Engineer: The target is a nucleotidyltransferase domain-containing protein from Salibacter.

Target sequence: MDHGLTQFTIDRIREILGRYPQVQKAILIGDRARGDYGDKTDIELALEGKDIDISLLFMIDNDLVDLLLPYEVDLIRFSRVKNPELKKHIEEEGETLFEK

Starting nanobody, numbered sequentially: EVKLVESGGGLVQPGGSLRLSCAASGSSVRLRLMGWYRQTPGKQRDLVADIFQRYDKDYGDSVKGRFTISRDNTKNTVYLQMNSLKPEDTAVYYCYGVDGSGEEYWGQGTQVTVSS

The predicted pose of the binder on its target:
Amino acid sequence: MDHGLTQFTIDRIREILGRYPQVQKAILIGDRARGDYGDKTDIELALEGKDIDISLLFMIDNDLVDLLLPYEVDLIRFSRVKNPELKKHIEEEGETLFEK
Amino acid sequence: EVKLVESGGGLVQPGGSLRLSCAASGSSVRLRLMGWYRQTPGKQRDLVADIFQRYDKDYGDSVKGRFTISRDNTKNTVYLQMNSLKPEDTAVYYCYGVDGSGEEYWGQGTQVTVSS
Repeated sequence: MDHGLTQFTIDRIREILGRYPQVQKAILIGDRARGDYGDKTDIELALEGKDIDISLLFMIDNDLVDLLLPYEVDLIRFSRVKNPELKKHIEEEGETLFEK
Repeated sequence: EVKLVESGGGLVQPGGSLRLSCAASGSSVRLRLMGWYRQTPGKQRDLVADIFQRYDKDYGDSVKGRFTISRDNTKNTVYLQMNSLKPEDTAVYYCYGVDGSGEEYWGQGTQVTVSS
């Protein structure tokens, strides 16, 4: 599906995620992954990796905030997803934006 | 200054439900992490639940499956839905938040009492 993000924005997000060896994969989910977006629709990313703790989420979020995007980037650790419907959504409709 | 205001506490019978709310107000400080701790007299505060941004949630072992944390679209208000309440859930519940610099903020607490 088309998620409405420019290649420039995708490249900046990939560069930030690449700074963190703990992050192995990032999957675009939610409204942008479903094609249900506007210019200001938030980015929602499911993160996969090893030893992604809350301190790392703060560091990643601070870097993403510095991009000064007109929307927010919400992070969720995929390993902590318990809801079967959300898990199915990620697996079936998610789009991988970053993978080591 | 950031101010956290809890509401929704009270007295409820075992098996009952309560919904706690916590609103963050004040300057432009954005709380990345928000959540709830609880404390019984003579004990340290224990994590009940927290949420990073809107979706990344964690729960204390004793409340998993019974409590649900959520956050509104503005990220300024966090909720705790407490179901299947037990007498051991009796405590003062404190709203808690952490901003992007790691500074911690605490509410004044709200009493939850579960008693037959």

Analyst: All structures and outcomes here are computed, not measured, and real binding may differ.

Engineer: The first design swaps the binder's aspartate 58 to threonine and glycine 100 to asparagine. Asp58 forms a salt bridge with target Arg80, and Gly100's backbone hydrogen-bonds to target Asn62. What happens?

Analyst: The modelled interface deteriorates. Asn100 adds a hydrogen bond to Asn62, but binder Arg32 loses its own, and Thr58 only hydrogen-bonds to Arg80. Losing that charge pair may contribute.

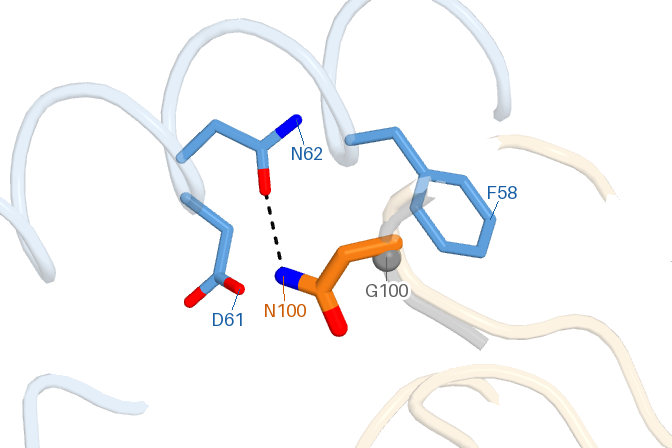
Glycine 100 to asparagine near target Phe58, Asp61 and Asn62, with the old side chain gray, the new orange and the target blue. The close-ups each come from a single predicted structure, whose polar contacts are dashed; the text counts only contacts that most of the models share.

Engineer: What about phenylalanine 52 to tyrosine with glycine 100 to proline? Phe52, in CDR2, rests on the target's helical Ile54, Leu57 and Phe58.

Analyst: It scores below the starting design. Tyr52 hydrogen-bonds to target Asp61 and Leu57's backbone, while binder Gln53 loses bonds to target Asp61 and Leu75. Pro100 touches target Val65 but drops the bond to Asn62. Either disruption could be responsible.

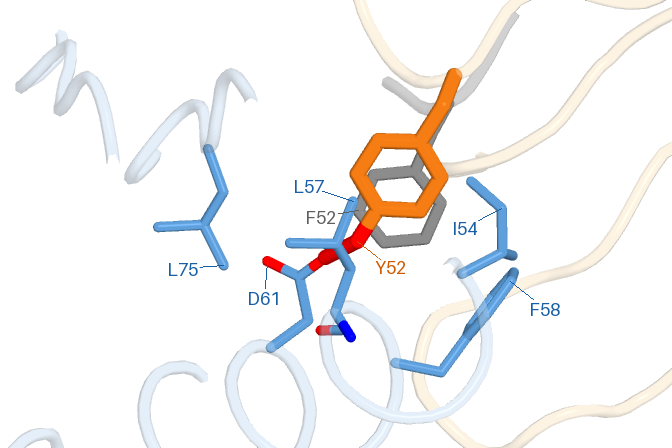
Phenylalanine 52 to tyrosine beside target Ile54, Leu57, Phe58 and Asp61.

Engineer: Next are arginine 32 to histidine, leucine 33 to tyrosine and aspartate 99 to tyrosine. On the target, Arg32 contacts Phe58, Asp61 and Asn62, Leu33 meets Ile54 and Phe58, and Asp99 grazes Phe58.

Analyst: This scores far below the start, with no reliable placement of the binder. Removing Arg32's salt bridge to Asp61 while crowding Phe58 with rings is a possible cause.

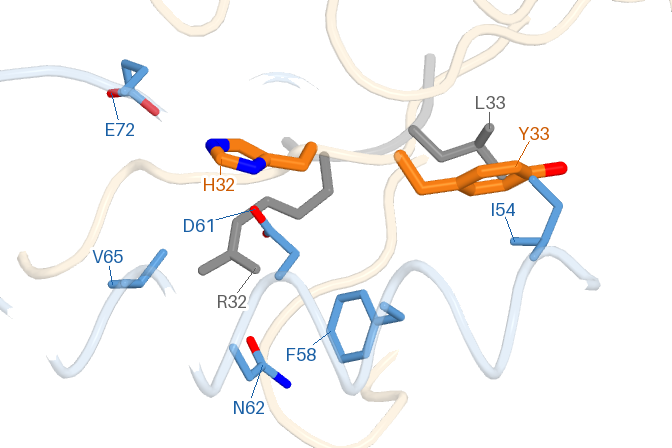
Arginine 32 to histidine and leucine 33 to tyrosine near target Ile54, Phe58 and Asp61.

Engineer: And arginine 54 to lysine, tyrosine 55 to lysine and glycine 100 to arginine? Arg54 pairs with target Asp42, Glu44 and Asp74, and Tyr55 lies against Glu44, Asp74 and Ile76.

Analyst: The modelled interface improves, making this the best design so far. Lys54 keeps Asp42 and Asp74, and Lys55 pairs with Glu44. Arg100, in CDR3, hydrogen-bonds to target Asn62, lies along Val65 and forms a salt bridge with Asp66. Positive charges probably suit these acidic patches, though no swap can take sole credit.

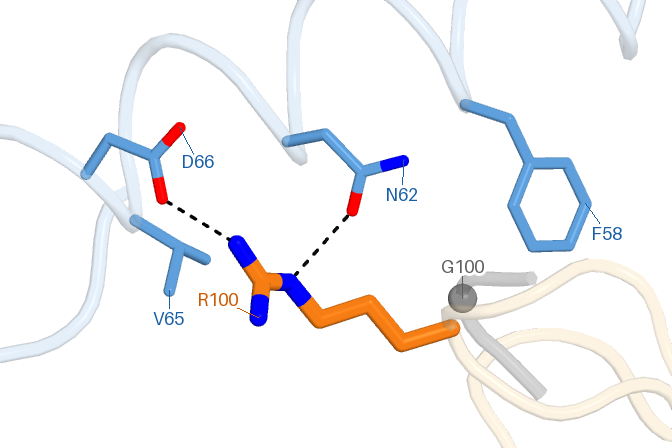
Glycine 100 to arginine beside target Asn62, Val65 and Asp66.

Engineer: Building on that, what of aspartate 56 to leucine and valine 98 to leucine? Asp56 touches target Ile76 and holds Arg77 by both backbone and charge. Val98 touches target Phe58.

Analyst: They are expected to reduce affinity sharply, and no dependable pose emerges. Leucine cannot make aspartate's polar bonds, although extra bulk at 98 could also matter.

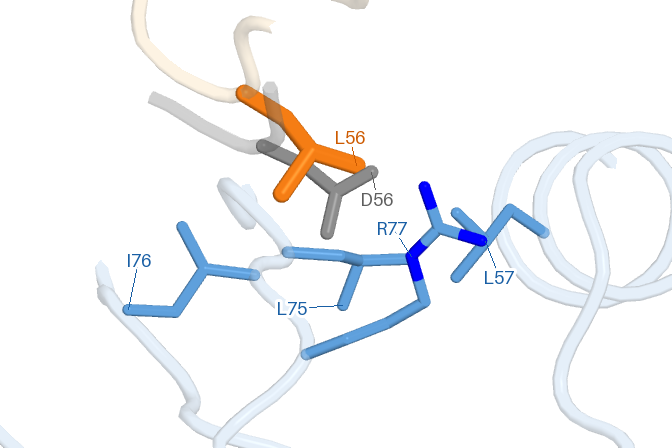
Aspartate 56 to leucine near target Ile76 and Arg77.

Engineer: Suppose we swap aspartate 58 to glycine and arginine 100 to glutamate, the partners of target Arg80 and Asp66?

Analyst: That scores below the best design so far. Both salt bridges vanish, and Glu100 only brushes target Asn62. An acid near Asp66 is probably repelled.

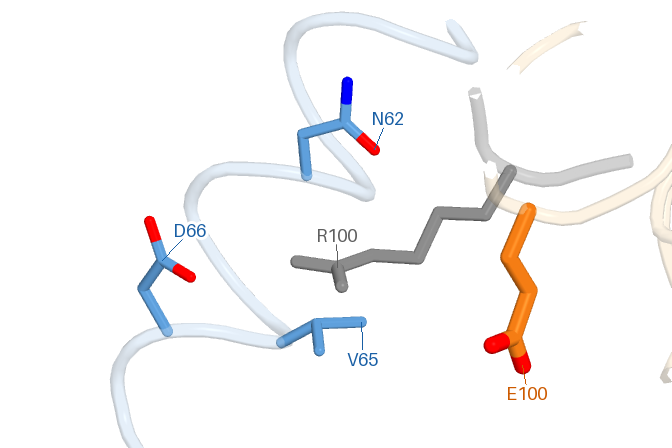
Arginine 100 to glutamate near target Asn62, Val65 and Asp66.

Engineer: How about aspartate 56 to serine and arginine 100 to leucine? The old residues pair with target Arg77 and Asp66.

Analyst: The modelled interface deteriorates badly. Ser56 still hydrogen-bonds to Arg77, and binder Asp58 picks up a salt bridge there, but Leu100 keeps only the backbone bond to target Asn62. Neutral replacements seem inadequate at one or both sites.

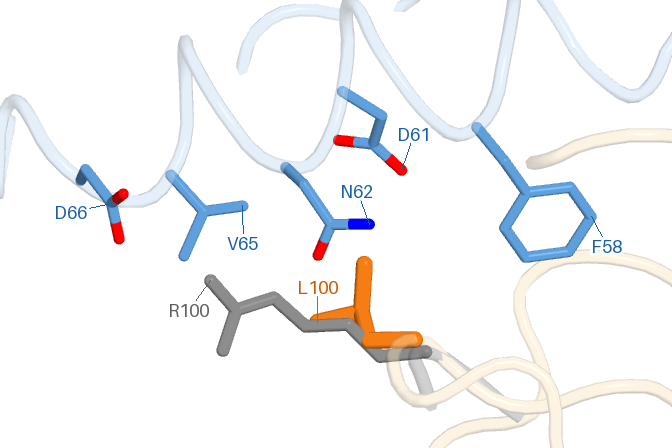
Arginine 100 to leucine near target Asn62, Val65 and Asp66.

Engineer: Now lysine 57 to threonine and glutamate 104 to valine. Lys57 hardly reaches target Arg80, and Glu104 has no lasting contact.

Analyst: These are expected to enhance affinity and join the best design so far. The contacts are essentially unchanged and don't explain the gain.

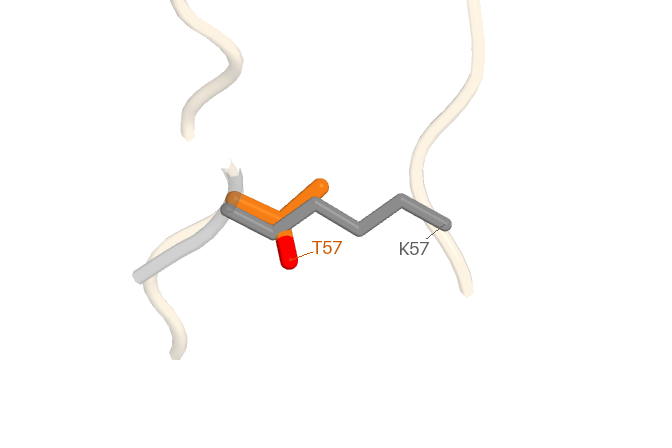
Lysine 57 to threonine, with no target residue close enough to draw.

Engineer: What about leucine 33 to aspartate, glutamine 53 to glycine and valine 98 to threonine? Leu33 and Val98 touch target Phe58. Gln53 hydrogen-bonds to target Asp61 and the strand backbone at Val73 and Leu75.

Analyst: The design scores far below the best so far. Gly53 loses those bonds, while Asp33 and Thr98 put polar groups against Phe58. Both effects plausibly hurt.

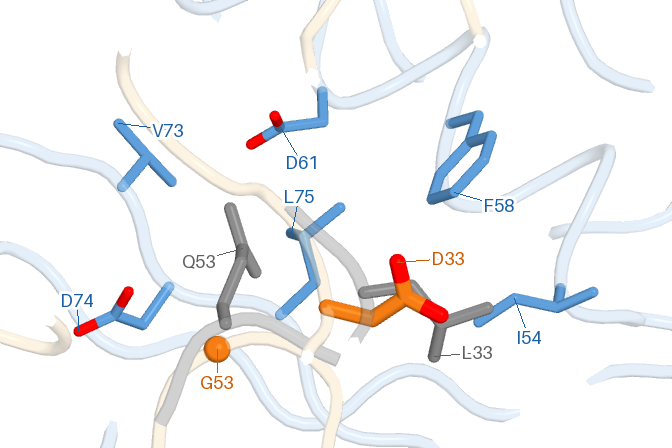
Glutamine 53 to glycine and leucine 33 to aspartate near target Phe58, Asp61, Val73 and Leu75.

Engineer: Then lysine 55 to histidine, aspartate 58 to tyrosine and arginine 100 to serine? Their target partners are Glu44, Arg80 and Asp66, respectively.

Analyst: The modelled interface deteriorates. His55 leans on target Ile76, Tyr58 on Arg80, and Ser100 retains just the backbone bond to Asn62. Packing apparently doesn't repay the lost salt bridges.

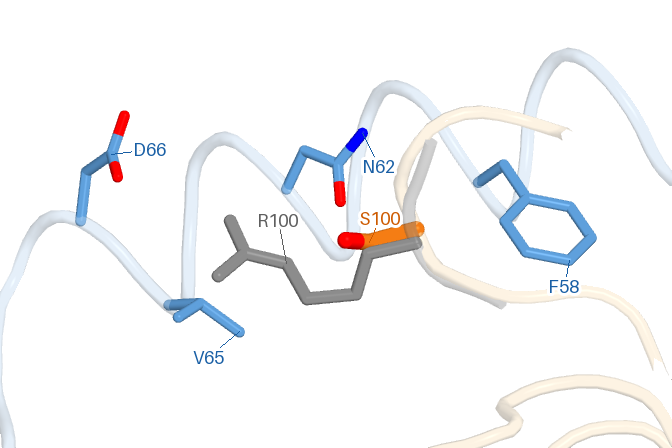
Arginine 100 to serine near target Asn62, Val65 and Asp66.

Engineer: Consider arginine 32 to tyrosine, lysine 55 to histidine and aspartate 56 to tryptophan. Arg32 now pairs with target Asp61 and Glu72, Lys55 with Glu44, and Asp56 with Arg77.

Analyst: A large drop in affinity is predicted, and the binder's position becomes uncertain. Rings replace charged groups throughout, likely sacrificing both pairing and fit.

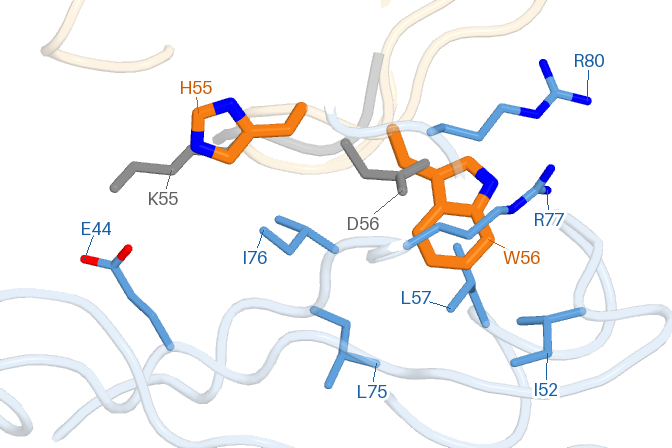
Aspartate 56 to tryptophan and lysine 55 to histidine near target Glu44, Ile76 and Arg77.

Engineer: And leucine 33 to isoleucine, phenylalanine 52 to leucine and arginine 100 to proline? Leu33 and Phe52 cover target Ile54 and Phe58, while Arg100 holds Asn62 and Asp66.

Analyst: It scores far below the best so far, without a trustworthy pose. The hydrophobic patch may need particular shapes, but proline also removes arginine's bonds, so the cause is unresolved.

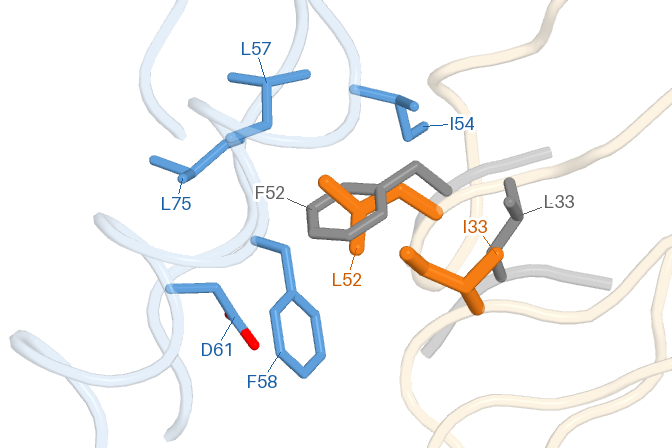
Phenylalanine 52 to leucine and leucine 33 to isoleucine near target Ile54, Leu57 and Phe58.

Engineer: What of methionine 34 to phenylalanine and glycine 102 to leucine? Neither old residue consistently touches the target.

Analyst: The design scores about level, so neither swap is kept. Leu102 reaches target Phe58 and Phe34 makes no steady contact, leaving no evident net benefit.

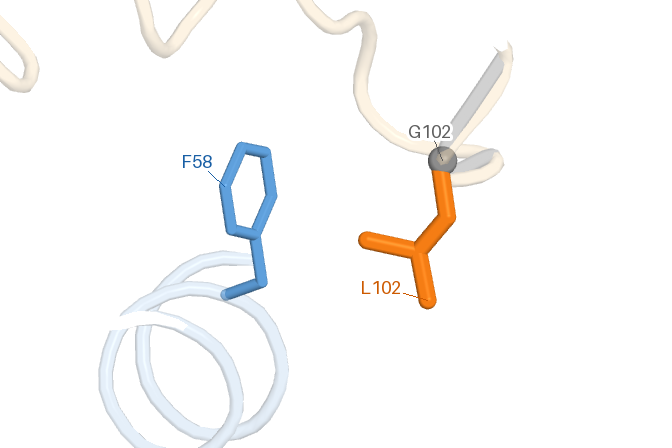
Glycine 102 to leucine beside target Phe58.

Engineer: How do arginine 32 to lysine, aspartate 56 to arginine and arginine 100 to glycine fare? The originals pair with target Asp61 and Glu72, Arg77, and Asp66, respectively.

Analyst: They are expected to reduce affinity greatly, with no convincing pose. Arg56 would face Arg77's like charge, and glycine cannot reach Asp66. Lys32's own effect can't be separated.

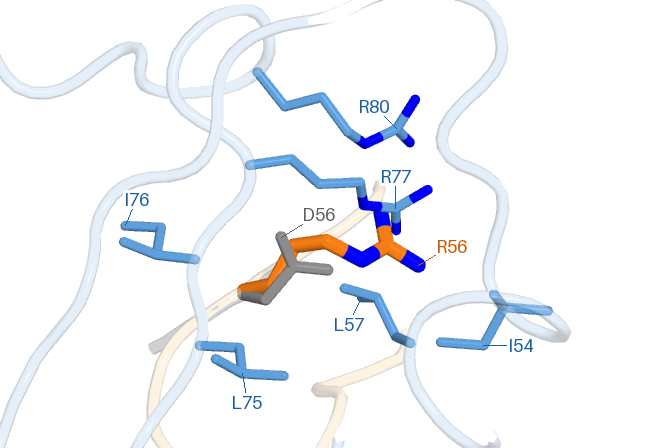
Aspartate 56 to arginine, laid onto the earlier design's pose, near target Ile76, Arg77 and Arg80.

Engineer: What about serine 101 to tyrosine with glycine 102 to leucine? Both start without steady target contacts.

Analyst: The modelled interface improves, and both enter the best design so far. Leu102 rests against target Phe58, while Tyr101 makes no lasting contact. Leu102 brought no gain alongside Phe34, so that packing alone doesn't explain this.

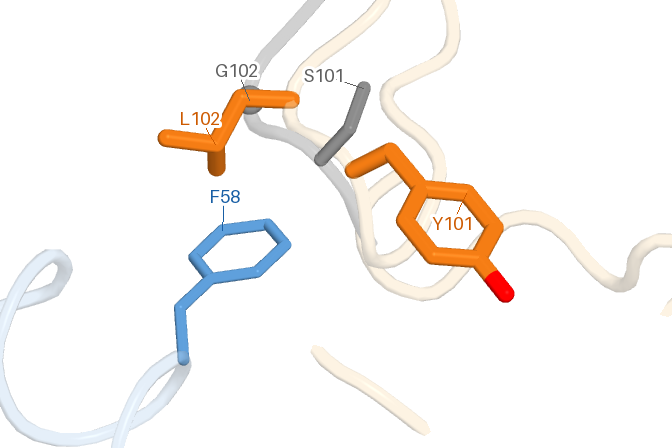
Glycine 102 to leucine and serine 101 to tyrosine, with target Phe58.

Engineer: Next, lysine 55 to serine and leucine 102 to aspartate? The old residues engage target Glu44 and Phe58, respectively.

Analyst: The modelled interface deteriorates markedly. Ser55 loses the salt bridge and Asp102 scarcely meets Phe58. Short polar side chains probably suit neither job.

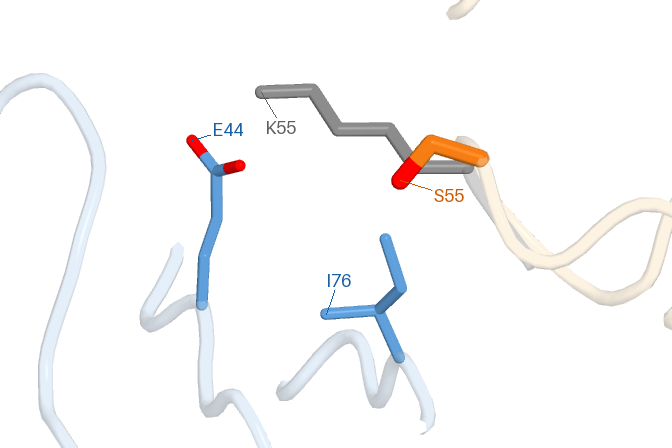
Lysine 55 to serine near target Glu44 and Ile76.

Engineer: And leucine 33 to phenylalanine with aspartate 56 to leucine? Leu33 touches target Phe58, and Asp56 holds Arg77.

Analyst: This scores far below the best so far, with no settled pose. Every design replacing Asp56 fares much worse, suggesting it is an anchor, though it never changes alone.

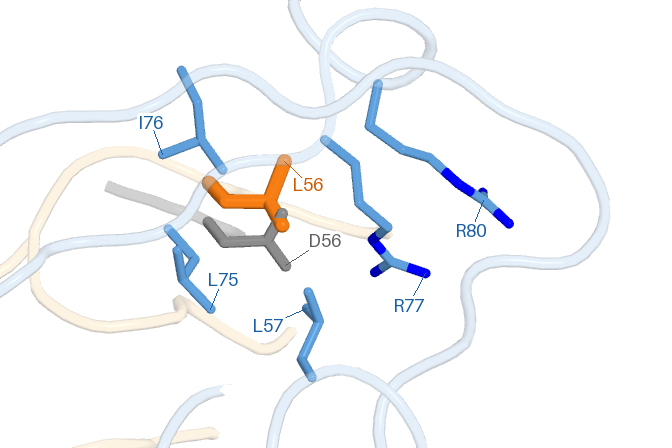
Aspartate 56 to leucine near target Ile76, Arg77 and Arg80.

Engineer: Which design is best overall?

Analyst: The one carrying Lys54, Lys55, Thr57, Arg100, Tyr101, Leu102 and Val104. It scores far above the start, with a confidently predicted interface.

Final sequence: EVKLVESGGGLVQPGGSLRLSCAASGSSVRLRLMGWYRQTPGKQRDLVADIFQKKDTDYGDSVKGRFTISRDNTKNTVYLQMNSLKPEDTAVYYCYGVDRYLEVYWGQGTQVTVSS

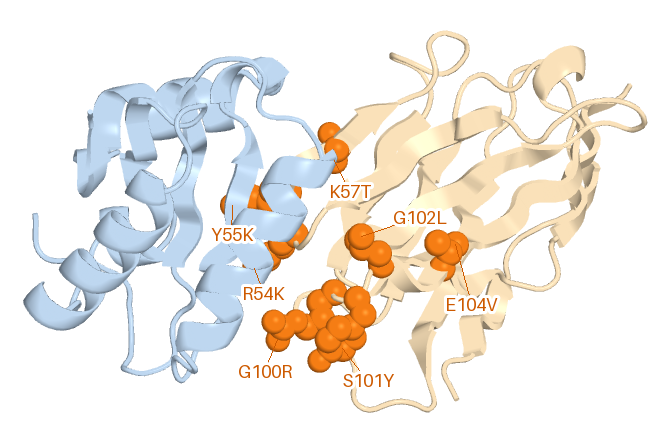
The final complex, target pale blue and binder pale orange, with side chains that differ from the start as orange spheres.

Engineer: So what does this target want from a binder?

Analyst: The predictions favor hydrophobic cover for target Phe58 from binder Leu33, Phe52, Val98 and Leu102, with Phe52 also reaching Ile54 and Leu57. Binder Gln53 supplies hydrogen bonds to target Asp61 and the neighboring strand's backbone.

Around that core, they favor matched charges: binder Arg32 for target Asp61 and Glu72, Lys55 for Glu44, and a long, positive Arg100 for Asp66 and nearby Asn62. Target Arg77 and Arg80 want acids, supplied by binder Asp56 and Asp58.

They disfavor removing or reversing those charges, placing acids against target Phe58, and putting rings at binder position 33. Since the swaps came in groups, these preferences are inferences from combined effects.